Q: The target is a bacterial DUF2249 domain-containing protein.

Target sequence: MNQQTFRANIDVRSIRPQERHPLIFRTFYELEPGEALLLTNDHDPKPLYYQFQQEQGENFNWQYLEEGPEIWQVQISKLG

Starting nanobody, numbered sequentially along the chain: QVQLQESGGGLVQAGGSLRLSCAGSGRTSDIQALAWFRQAPGKEREFVSSIFSISGRIVYRDSVKGRFTIARDNAANAVYLQMNSLKPEDTAVYYCAAYLTSSSKYYWGQGTQVTVSS

The predicted pose of the binder on its target:
């Protein structure tokens, strides 16, 4: 029980900017509670974190797995 | 560190009821949610129900809605799952789990077997 398996892996570096947040939230919506997605970006996705706080509140958890400078990775877990 | 211990599993005929209990100990101050999951043989572990620590909001998997009820007893440091109208497809090992904000992961109990015979 010690391995986090990601239901989805989203690398936004290959995705058009205007489509990034909609894809990420749609993917999160489709997760079951207890599942997580892995987000990969070339910079700190702070605006996304703020949007998750506003829209999801207690339903998510955010953990940096890699903090740059070139590669940023975040585990976004669904709790409810 | 949180330690969780489930009890209350067993063999029951379809249409019957069981009540699962989960006793928690250790550091509980940063628990974001308490939950029940289940895993049937050959299947992935799946979410059953949760209760959020601060708000008390409850979430159920659609297939158990109306049949299962999660409840918390803060004084006893316990969470319960009342399972009514049980079906053979509810057969699984049931796990109590606590999600700790500080560690960003679930801590799991050992599981209790629930078997529903037709």
């Amino acid at each position: 029980m010690n391995q986090q398996t990601f239901r989805a892996n989203i690398d936004v570096r290959s995705i058009r900017p205007q489509e990034r947040h909609p894809l990420i939230f749609r993917t999160f919506y489709e997760l079951e509670p207890g599942e997580a997605l892995l987000l990969t970006n070339d910079h700190d996705p702070k605006p996304l974190y703020y949007q998750f706080q506003q829209e999801q509140g207690e339903n998510f958890n955010w953990q940096y797995l890699e903090e740059g400078p070139e590669i940023w990775q975040v585990q976004i877990s669904k709790l409810g | 560190q949180v330690q969780l211990q489930e009890s209350g599993g067993g063999l029951v005929q379809a249409g019957g009821s069981l009540r699962l209990s989960c006793a928690g100990s250790g550091r509980t101050s940063d628990i974001q949610a308490l939950a029940w999951f289940r895993q049937a043989p050959g299947k992935e572990r799946e979410f059953v129900s949760s209760i959020f620590s601060i708000s008390g909001r409850i979430v159920y998997r659609d297939s158990v809605k109306g049949r299962f009820t999660i409840a918390r007893d803060n004084a006893a440091n316990a969470v319960y799952l009342q399972m009514n109208s049980l079906k053979p497809e509810d057969t699984a090992v049931y796990y109590c789990a606590a999600y700790l904000t500080s560690s960003s992961k679930y801590y799991w109990g050992q599981g209790t077997q629930v078997t529903v015979s037709s």

A: Every structure and effect described here comes from a computed prediction, not a measurement.

Q: With the K105->L variant, is the binder predicted to become less sticky toward the target?

A: Yes, less sticky. Position 105 lies in the binder's CDR3 loop, and neither lysine nor leucine makes a lasting contact with the target there. The edit trades a positive charge for a hydrophobic group, but the contacts don't explain the loss. The starting design remains the running best.

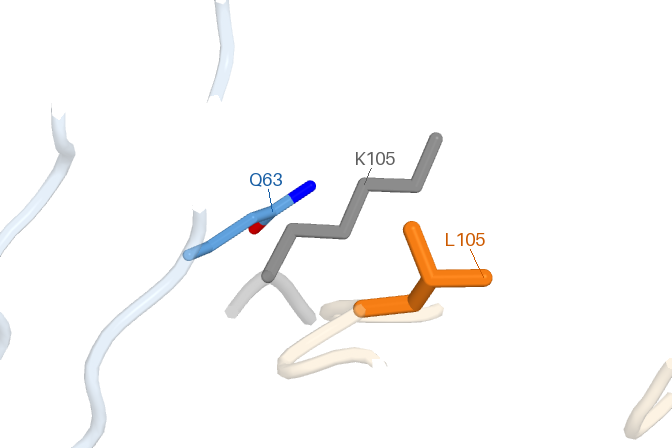
K105->L near the target's Q63, with the old binder laid onto the new pose, the old side chain in gray, the new one in orange and target residues in blue. Throughout, dashed lines are the polar contacts of just the one model drawn; the text follows the consensus of the predictions, so the two can differ.

Q: Is predicted binding enhanced by the variant with Y99->L and Y106->L?

A: No, greatly diminished, and the binder can no longer be placed reliably. Both CDR3 tyrosines rest against the target's L79. Y99 also touches and hydrogen-bonds to the target's N61, while Y106 covers its G34. Leucines may be too small to replace these broad rings, though the two effects can't be separated.

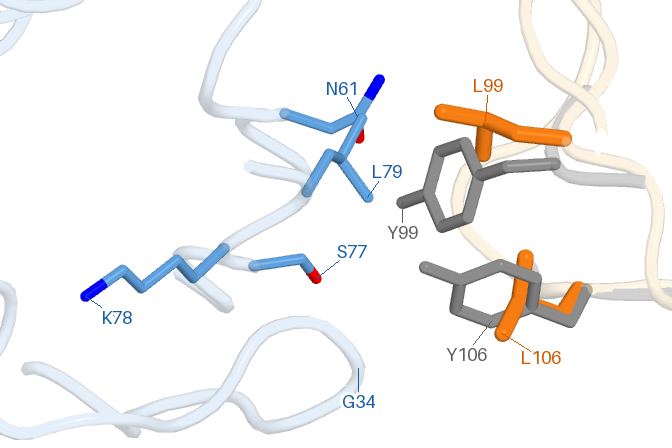
Y99->L and Y106->L laid onto the earlier pose, with the target's G34, N61, S77 and L79.

Q: Does F52->H hurt the binder's predicted binding?

A: Yes, badly, leaving no dependable model of the complex. The binder's F52, in CDR2, lies against the target's E58, L79 and G80. Histidine keeps a ring but is smaller and more polar, which probably suits the leucine and glycine surface poorly.

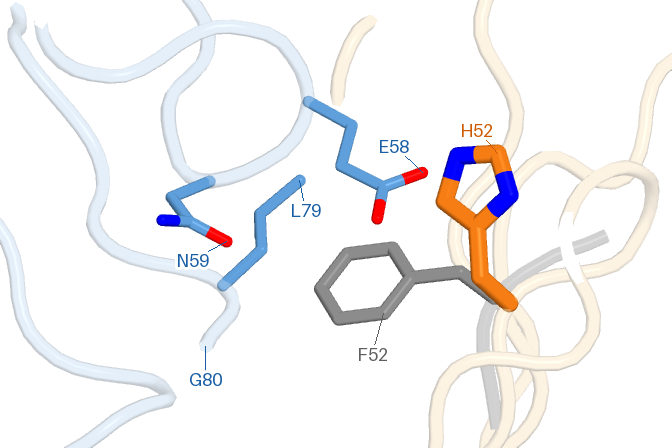
F52->H laid onto the earlier pose, with the target's E58, N59, L79 and G80.

Q: Do Y99->L and S104->D make this a better binder in the predictions?

A: No, a much worse one, with an uncertain position on the target. Besides removing the ring at 99, this variant changes the binder's S104, a CDR3 residue that hydrogen-bonds to the target's N61 and touches its Q63. Aspartate brings a charge to these neutral amides, but either edit could be responsible.

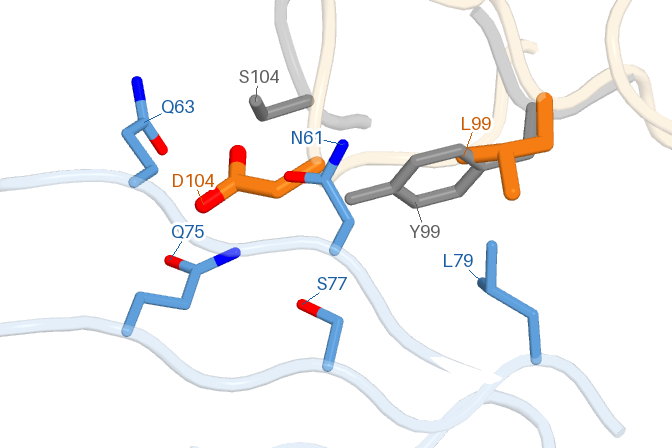
Y99->L and S104->D laid onto the earlier pose, with the target's N61, Q63, Q75 and L79.

Q: With F52->M and Y99->Q, is the binder expected to become less sticky?

A: Yes, far less, and no binding arrangement emerges clearly. Two of the binder's rings around the target's L79 give way to flexible chains. Methionine is still hydrophobic and glutamine can still hydrogen-bond, but neither offers the flat, rigid face that may matter here.

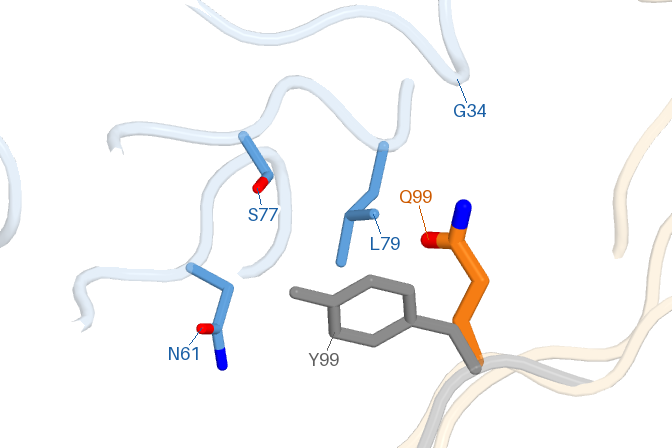
Y99->Q laid onto the earlier pose, with the target's G34, N61, S77 and L79.

Q: Is modelled binding enhanced by the variant with R57->Y and S103->T?

A: No, diminished, and the placement becomes doubtful. The binder's R57, in CDR2, forms a salt bridge with the target's E58 and a hydrogen bond with its N59. Tyrosine cannot supply that positive charge. The binder's S103, in CDR3, only grazes the target's Q63, so the arginine edit is the likelier cause.

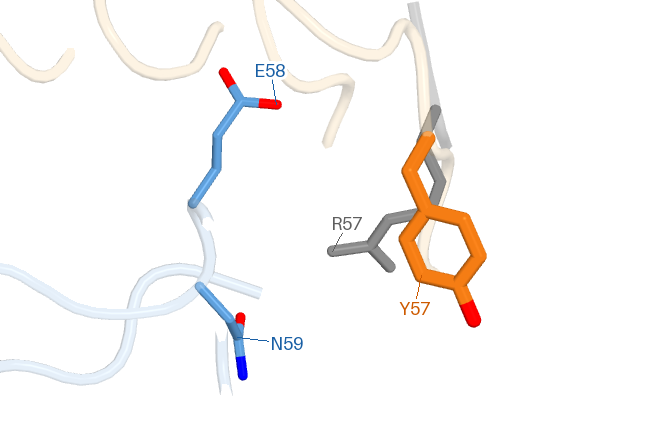
R57->Y beside the target's E58 and N59.

Q: Do R57->S and S104->R hurt predicted binding?

A: Yes, severely, with no trustworthy pose remaining. Serine at 57 is short and uncharged, so it cannot form the salt bridge to the target's E58. Meanwhile, a long arginine at 104 may crowd the spot where a small serine meets the target's N61 and Q63.

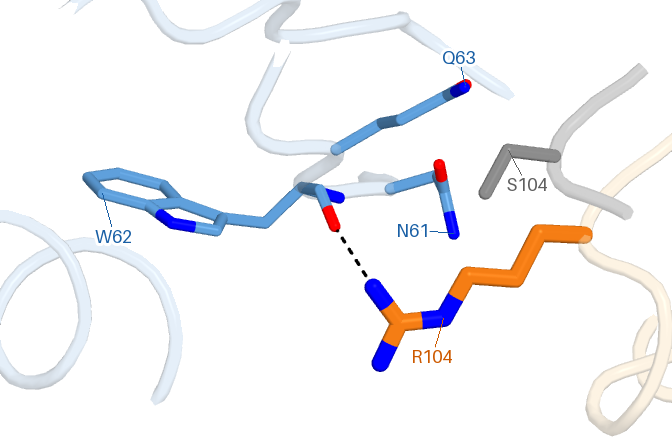
S104->R beside the target's N61, W62 and Q63.

Q: Are R57->S and T101->I predicted to make this a better binder?

A: No, a worse one, again without a reliable placement. The binder's T101, in CDR3, only brushes the target's N61, and isoleucine makes that position nonpolar. All three variants lacking R57 lose ground, which suggests its pairing with the target's E58 matters, although each carries a second edit.

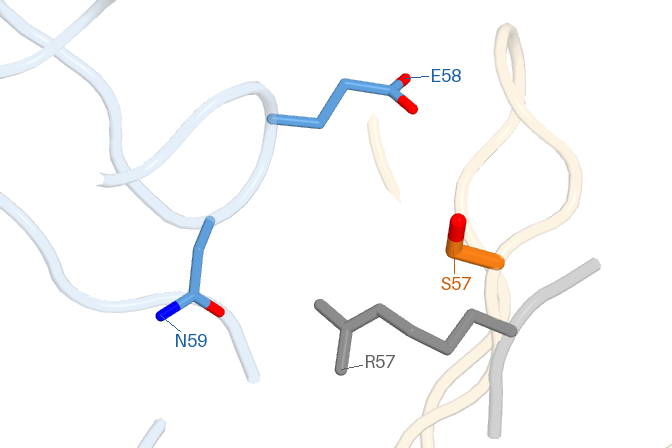
R57->S beside the target's E58 and N59.

Q: With the Q32->L variant, does the modelled binder become less sticky?

A: Yes, much less, and its pose becomes uncertain. The binder's Q32, in CDR1, hydrogen-bonds to the backbone of the target's E58 and F60 and leans on its L79. Leucine could offer nonpolar contact, but it has no amide to satisfy those backbone groups, which probably explains the loss.

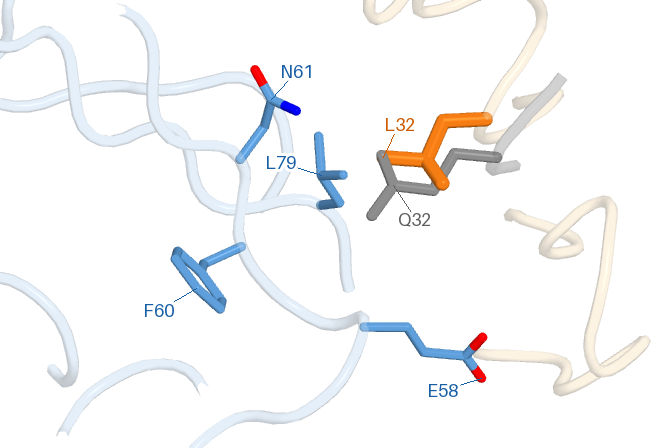
Q32->L among the target's E58, F60, N61 and L79.

Q: Is predicted binding enhanced by the Y99->F variant?

A: Yes, enhanced, and this becomes the running best. Removing the hydroxyl costs a hydrogen bond to the target's N61, but the ring still lies against N61 and L79 and now meets the target's S77. The binder's Q32 gains a hydrogen bond to N61, and the backbone of its S104 gains one to the target's Q75, although its V59 loses contact with the target's G80. The ring seems to be the useful part, and dropping the hydroxyl may let its neighbours settle better.

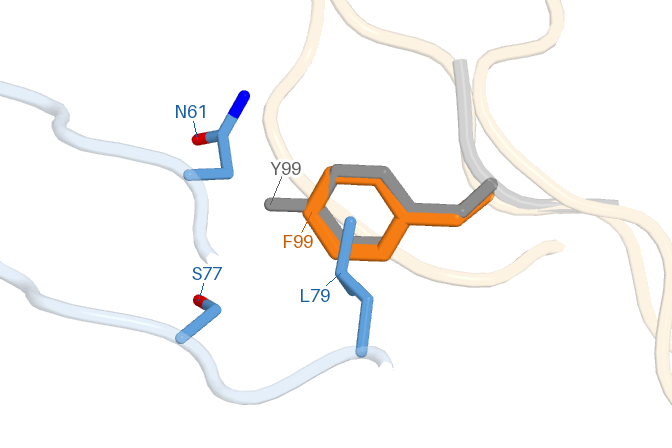
Y99->F with the target's N61, S77 and L79.

Q: Does F99->L hurt predicted binding?

A: Yes, sharply, and the complex can't be modelled with confidence. This single edit shows that being hydrophobic is not enough at 99. Branched leucine probably cannot span the target's N61, S77 and L79 as the flat ring does. F99 stays.

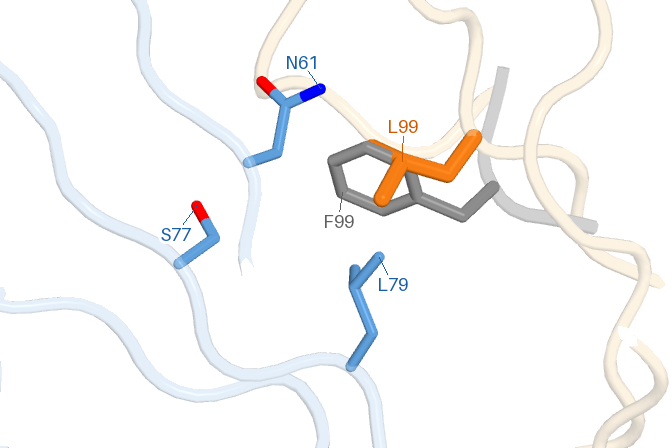
F99->L with the target's N61, S77 and L79.

Q: Do F52->H and S104->K make this a better binder, as modelled?

A: No, a far worse one, with no settled pose. Histidine at 52 is already costly on its own in the starting design, likely through a poorer fit against the target's L79 and G80. Lysine at 104 adds length and charge beside the target's N61, Q63 and Q75, but its share of the loss is unknown.

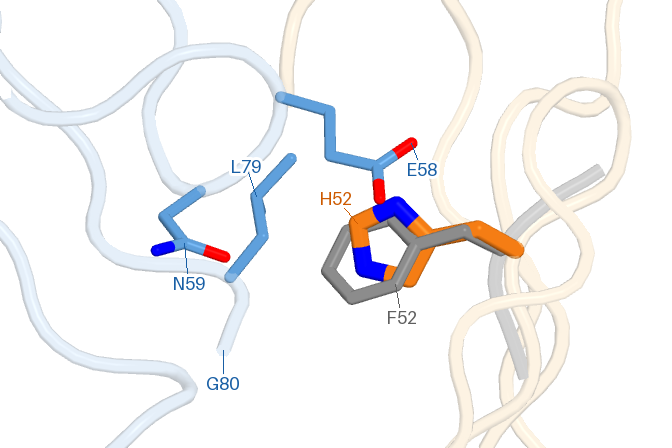
F52->H laid onto the earlier pose, beside the target's E58, N59, L79 and G80.

Q: With S103->T and S104->D, is the binder predicted to become less sticky?

A: Yes, far less. Threonine at 103 skims the target's Q63 just as serine does. Aspartate at 104 keeps the hydrogen bond to the target's N61 but loses the backbone bond to its Q75. The binder's Q32 also loses its bond to N61, and its F99 leaves the target's S77, while its V59 regains the target's G80. The contact changes that come with Y99->F are thus largely undone, perhaps because aspartate shifts the loop.

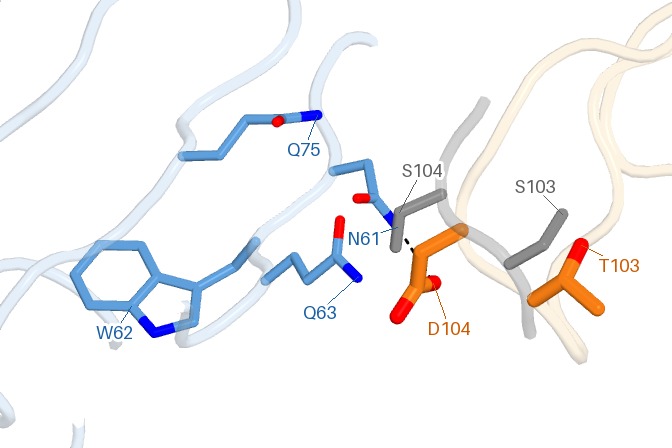
S103->T and S104->D with the target's N61, W62, Q63 and Q75.

Q: Is predicted binding enhanced by K105->L, now that F99 is in place?

A: No, essentially unaltered. In this background the binder's K105 touches the target's N2. Leucine touches both N2 and Q4, and the binder's S104 gains a hydrogen bond to the target's Q63. These extra contacts bring no clear benefit, so the edit is not kept, though it no longer carries the cost it has in the starting design.

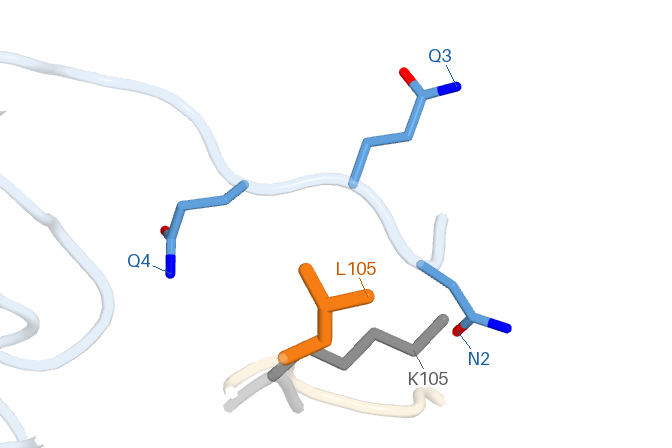
K105->L beside the target's N2, Q3 and Q4.

Q: Are S50->Y and S104->R expected to hurt binding?

A: Yes, heavily, and the binder's position is left in doubt. Its S50, in CDR2, sits just within reach of the target's L79, where a tyrosine may find too little room. Arginine at 104 could likewise disturb the close approach to the target's N61, Q63 and Q75. Either enlargement could account for the result.

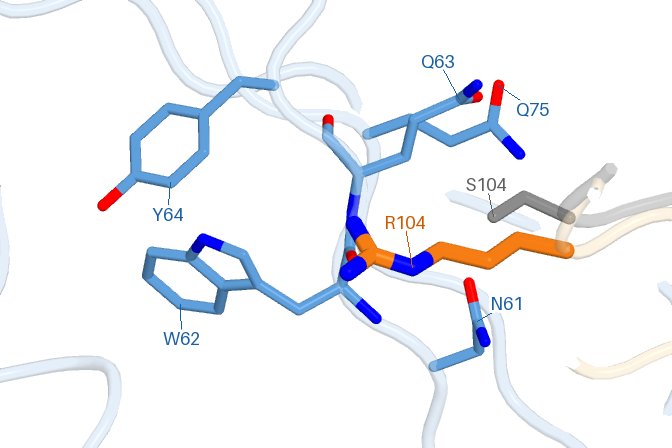
S104->R laid onto the earlier pose, with the target's N61, Q63 and Q75.

Q: Do F99->W and S104->A make this a better binder in the predictions?

A: No, a much worse one, lacking a dependable pose. Tryptophan may be too large for the site formed by the target's N61, S77 and L79. Alanine at 104 stays small but drops the hydroxyl that bonds to N61. With both changed together, neither explanation is established.

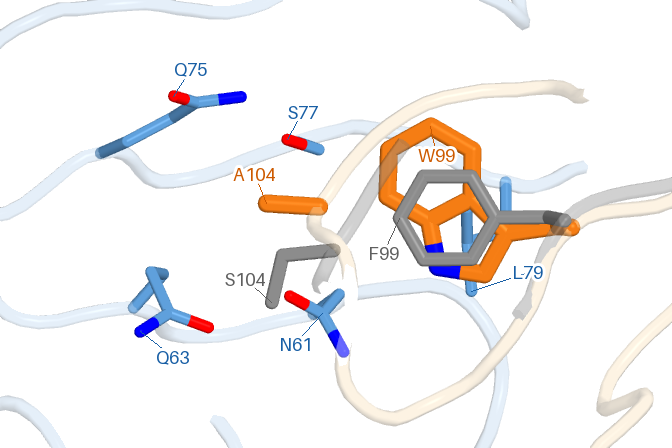
F99->W and S104->A with the target's N61, Q63, Q75, S77 and L79.

Q: With K105->L and Y106->W, does the modelled binder become less sticky?

A: No, it becomes stickier, and both edits enter the running best. The binder's W106 covers the target's G34 and L79 as tyrosine does, but with a broader ring, and its L105 lies along the target's N2, Q3 and Q4. Elsewhere, the binder's Y107 meets the target's N2, V59 returns to the target's G80, and S104 bonds to the target's Q63.

Since K105->L alone makes no real difference, tryptophan appears to supply the gain, at least alongside leucine. Glycine has no side chain, so the target's G34 may leave room for a wide ring.

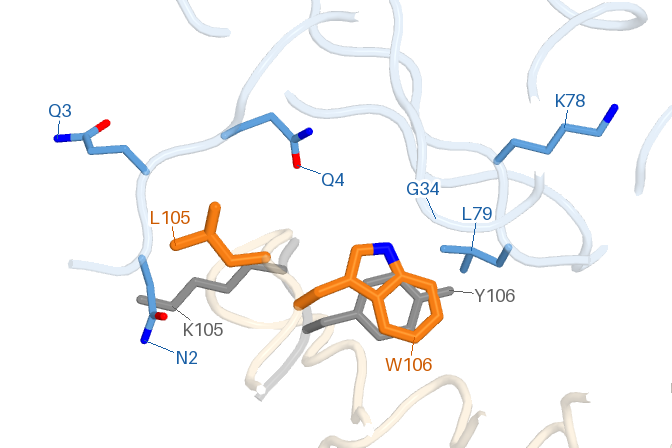
K105->L and Y106->W with the target's N2, Q3, Q4, G34 and L79.

Q: Is predicted binding enhanced by the variant with F52->I and S104->D?

A: No, greatly diminished. Isoleucine at 52 still meets the target's E58, L79 and G80 but not its N59, which phenylalanine now reaches. Aspartate at 104 holds on to the target's N61 while losing the bonds to its Q63 and Q75.

The binder's Q32 also loses its bond to N61. Its framework residue E44 loses a salt bridge with the target's R7, though it also moves away from the target's like-charged E35, and its I54 gains contact with E58. Such scattered changes suggest that the whole binder shifts, and neither edit can be singled out.

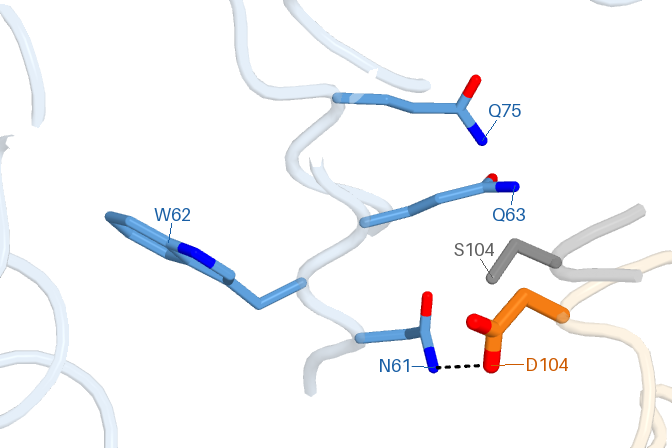
S104->D with the target's N61, W62, Q63 and Q75.

Q: Do T101->Q and S104->G hurt predicted binding?

A: No, they help, and both are kept. Where threonine only brushes the target's N61, the binder's Q101 forms backbone hydrogen bonds with the target's N61 and Q63. G104 gives up serine's bonds to those same residues but keeps the backbone bond to the target's Q75. Glycine's small size and flexibility may let CDR3 lie closer to the target's strands, with position 101 taking over the polar contacts. Neither edit is tested alone, so the credit belongs to the pair.

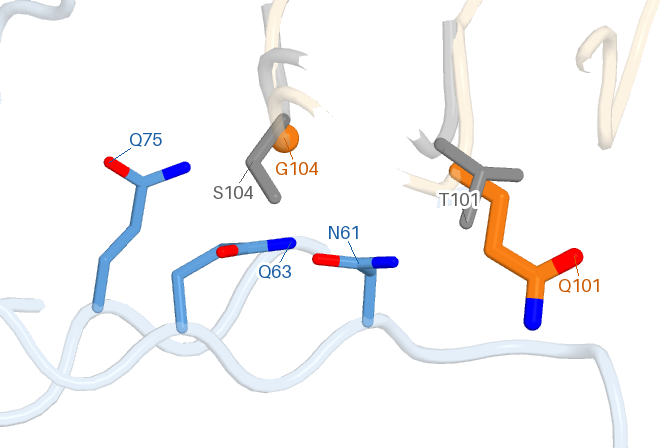
T101->Q and S104->G with the target's N61, Q63 and Q75.

Q: Which design is best overall?

A: This last variant, which carries Y99->F, T101->Q, S104->G, K105->L and Y106->W, all in CDR3. It is predicted to bind far better than the starting design, with a confidently modelled interface.

Final sequence: QVQLQESGGGLVQAGGSLRLSCAGSGRTSDIQALAWFRQAPGKEREFVSSIFSISGRIVYRDSVKGRFTIARDNAANAVYLQMNSLKPEDTAVYYCAAFLQSSGLWYWGQGTQVTVSS

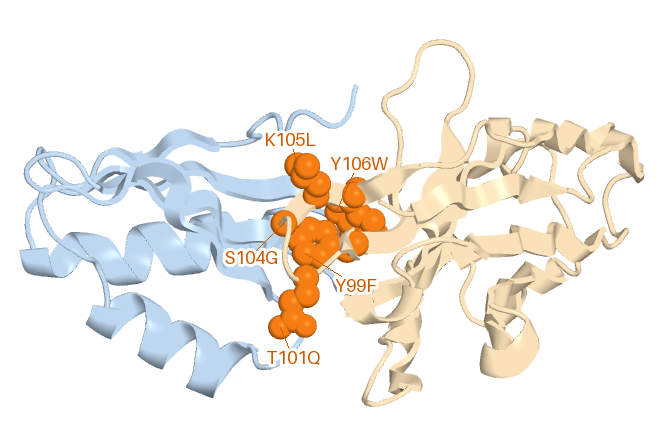
The whole final complex, with the target in pale blue, the binder in pale orange and the side chains that differ from the start as orange spheres.

Q: What does this target want from a binder?

A: The predictions favor aromatic rings around the target's L79: phenylalanine at binder positions 52 and 99, and tryptophan at 106, which also covers the target's G34. Histidine at 52 and leucine at 99 are each very costly alone.

Around that core, they favor specific polar partners. The binder's Q32 supplies an amide for the backbone of the target's E58 and F60, and should not give way to leucine. The binder's R57 supplies a positive charge for E58, with S55 adding a hydrogen bond. In the framework, E44 pairs with the target's R7, and F37 and F47 rest by its P33, though none of these three is tested by an edit, nor is S55.

Along the target's N61, Q63 and Q75, the predictions favor backbone hydrogen bonds from CDR3, best achieved with Q101 and G104 together. Charged side chains at 104 are best avoided, since every variant with one fares far worse, albeit always with a second edit. Leucine at 105 is favored only in company with W106.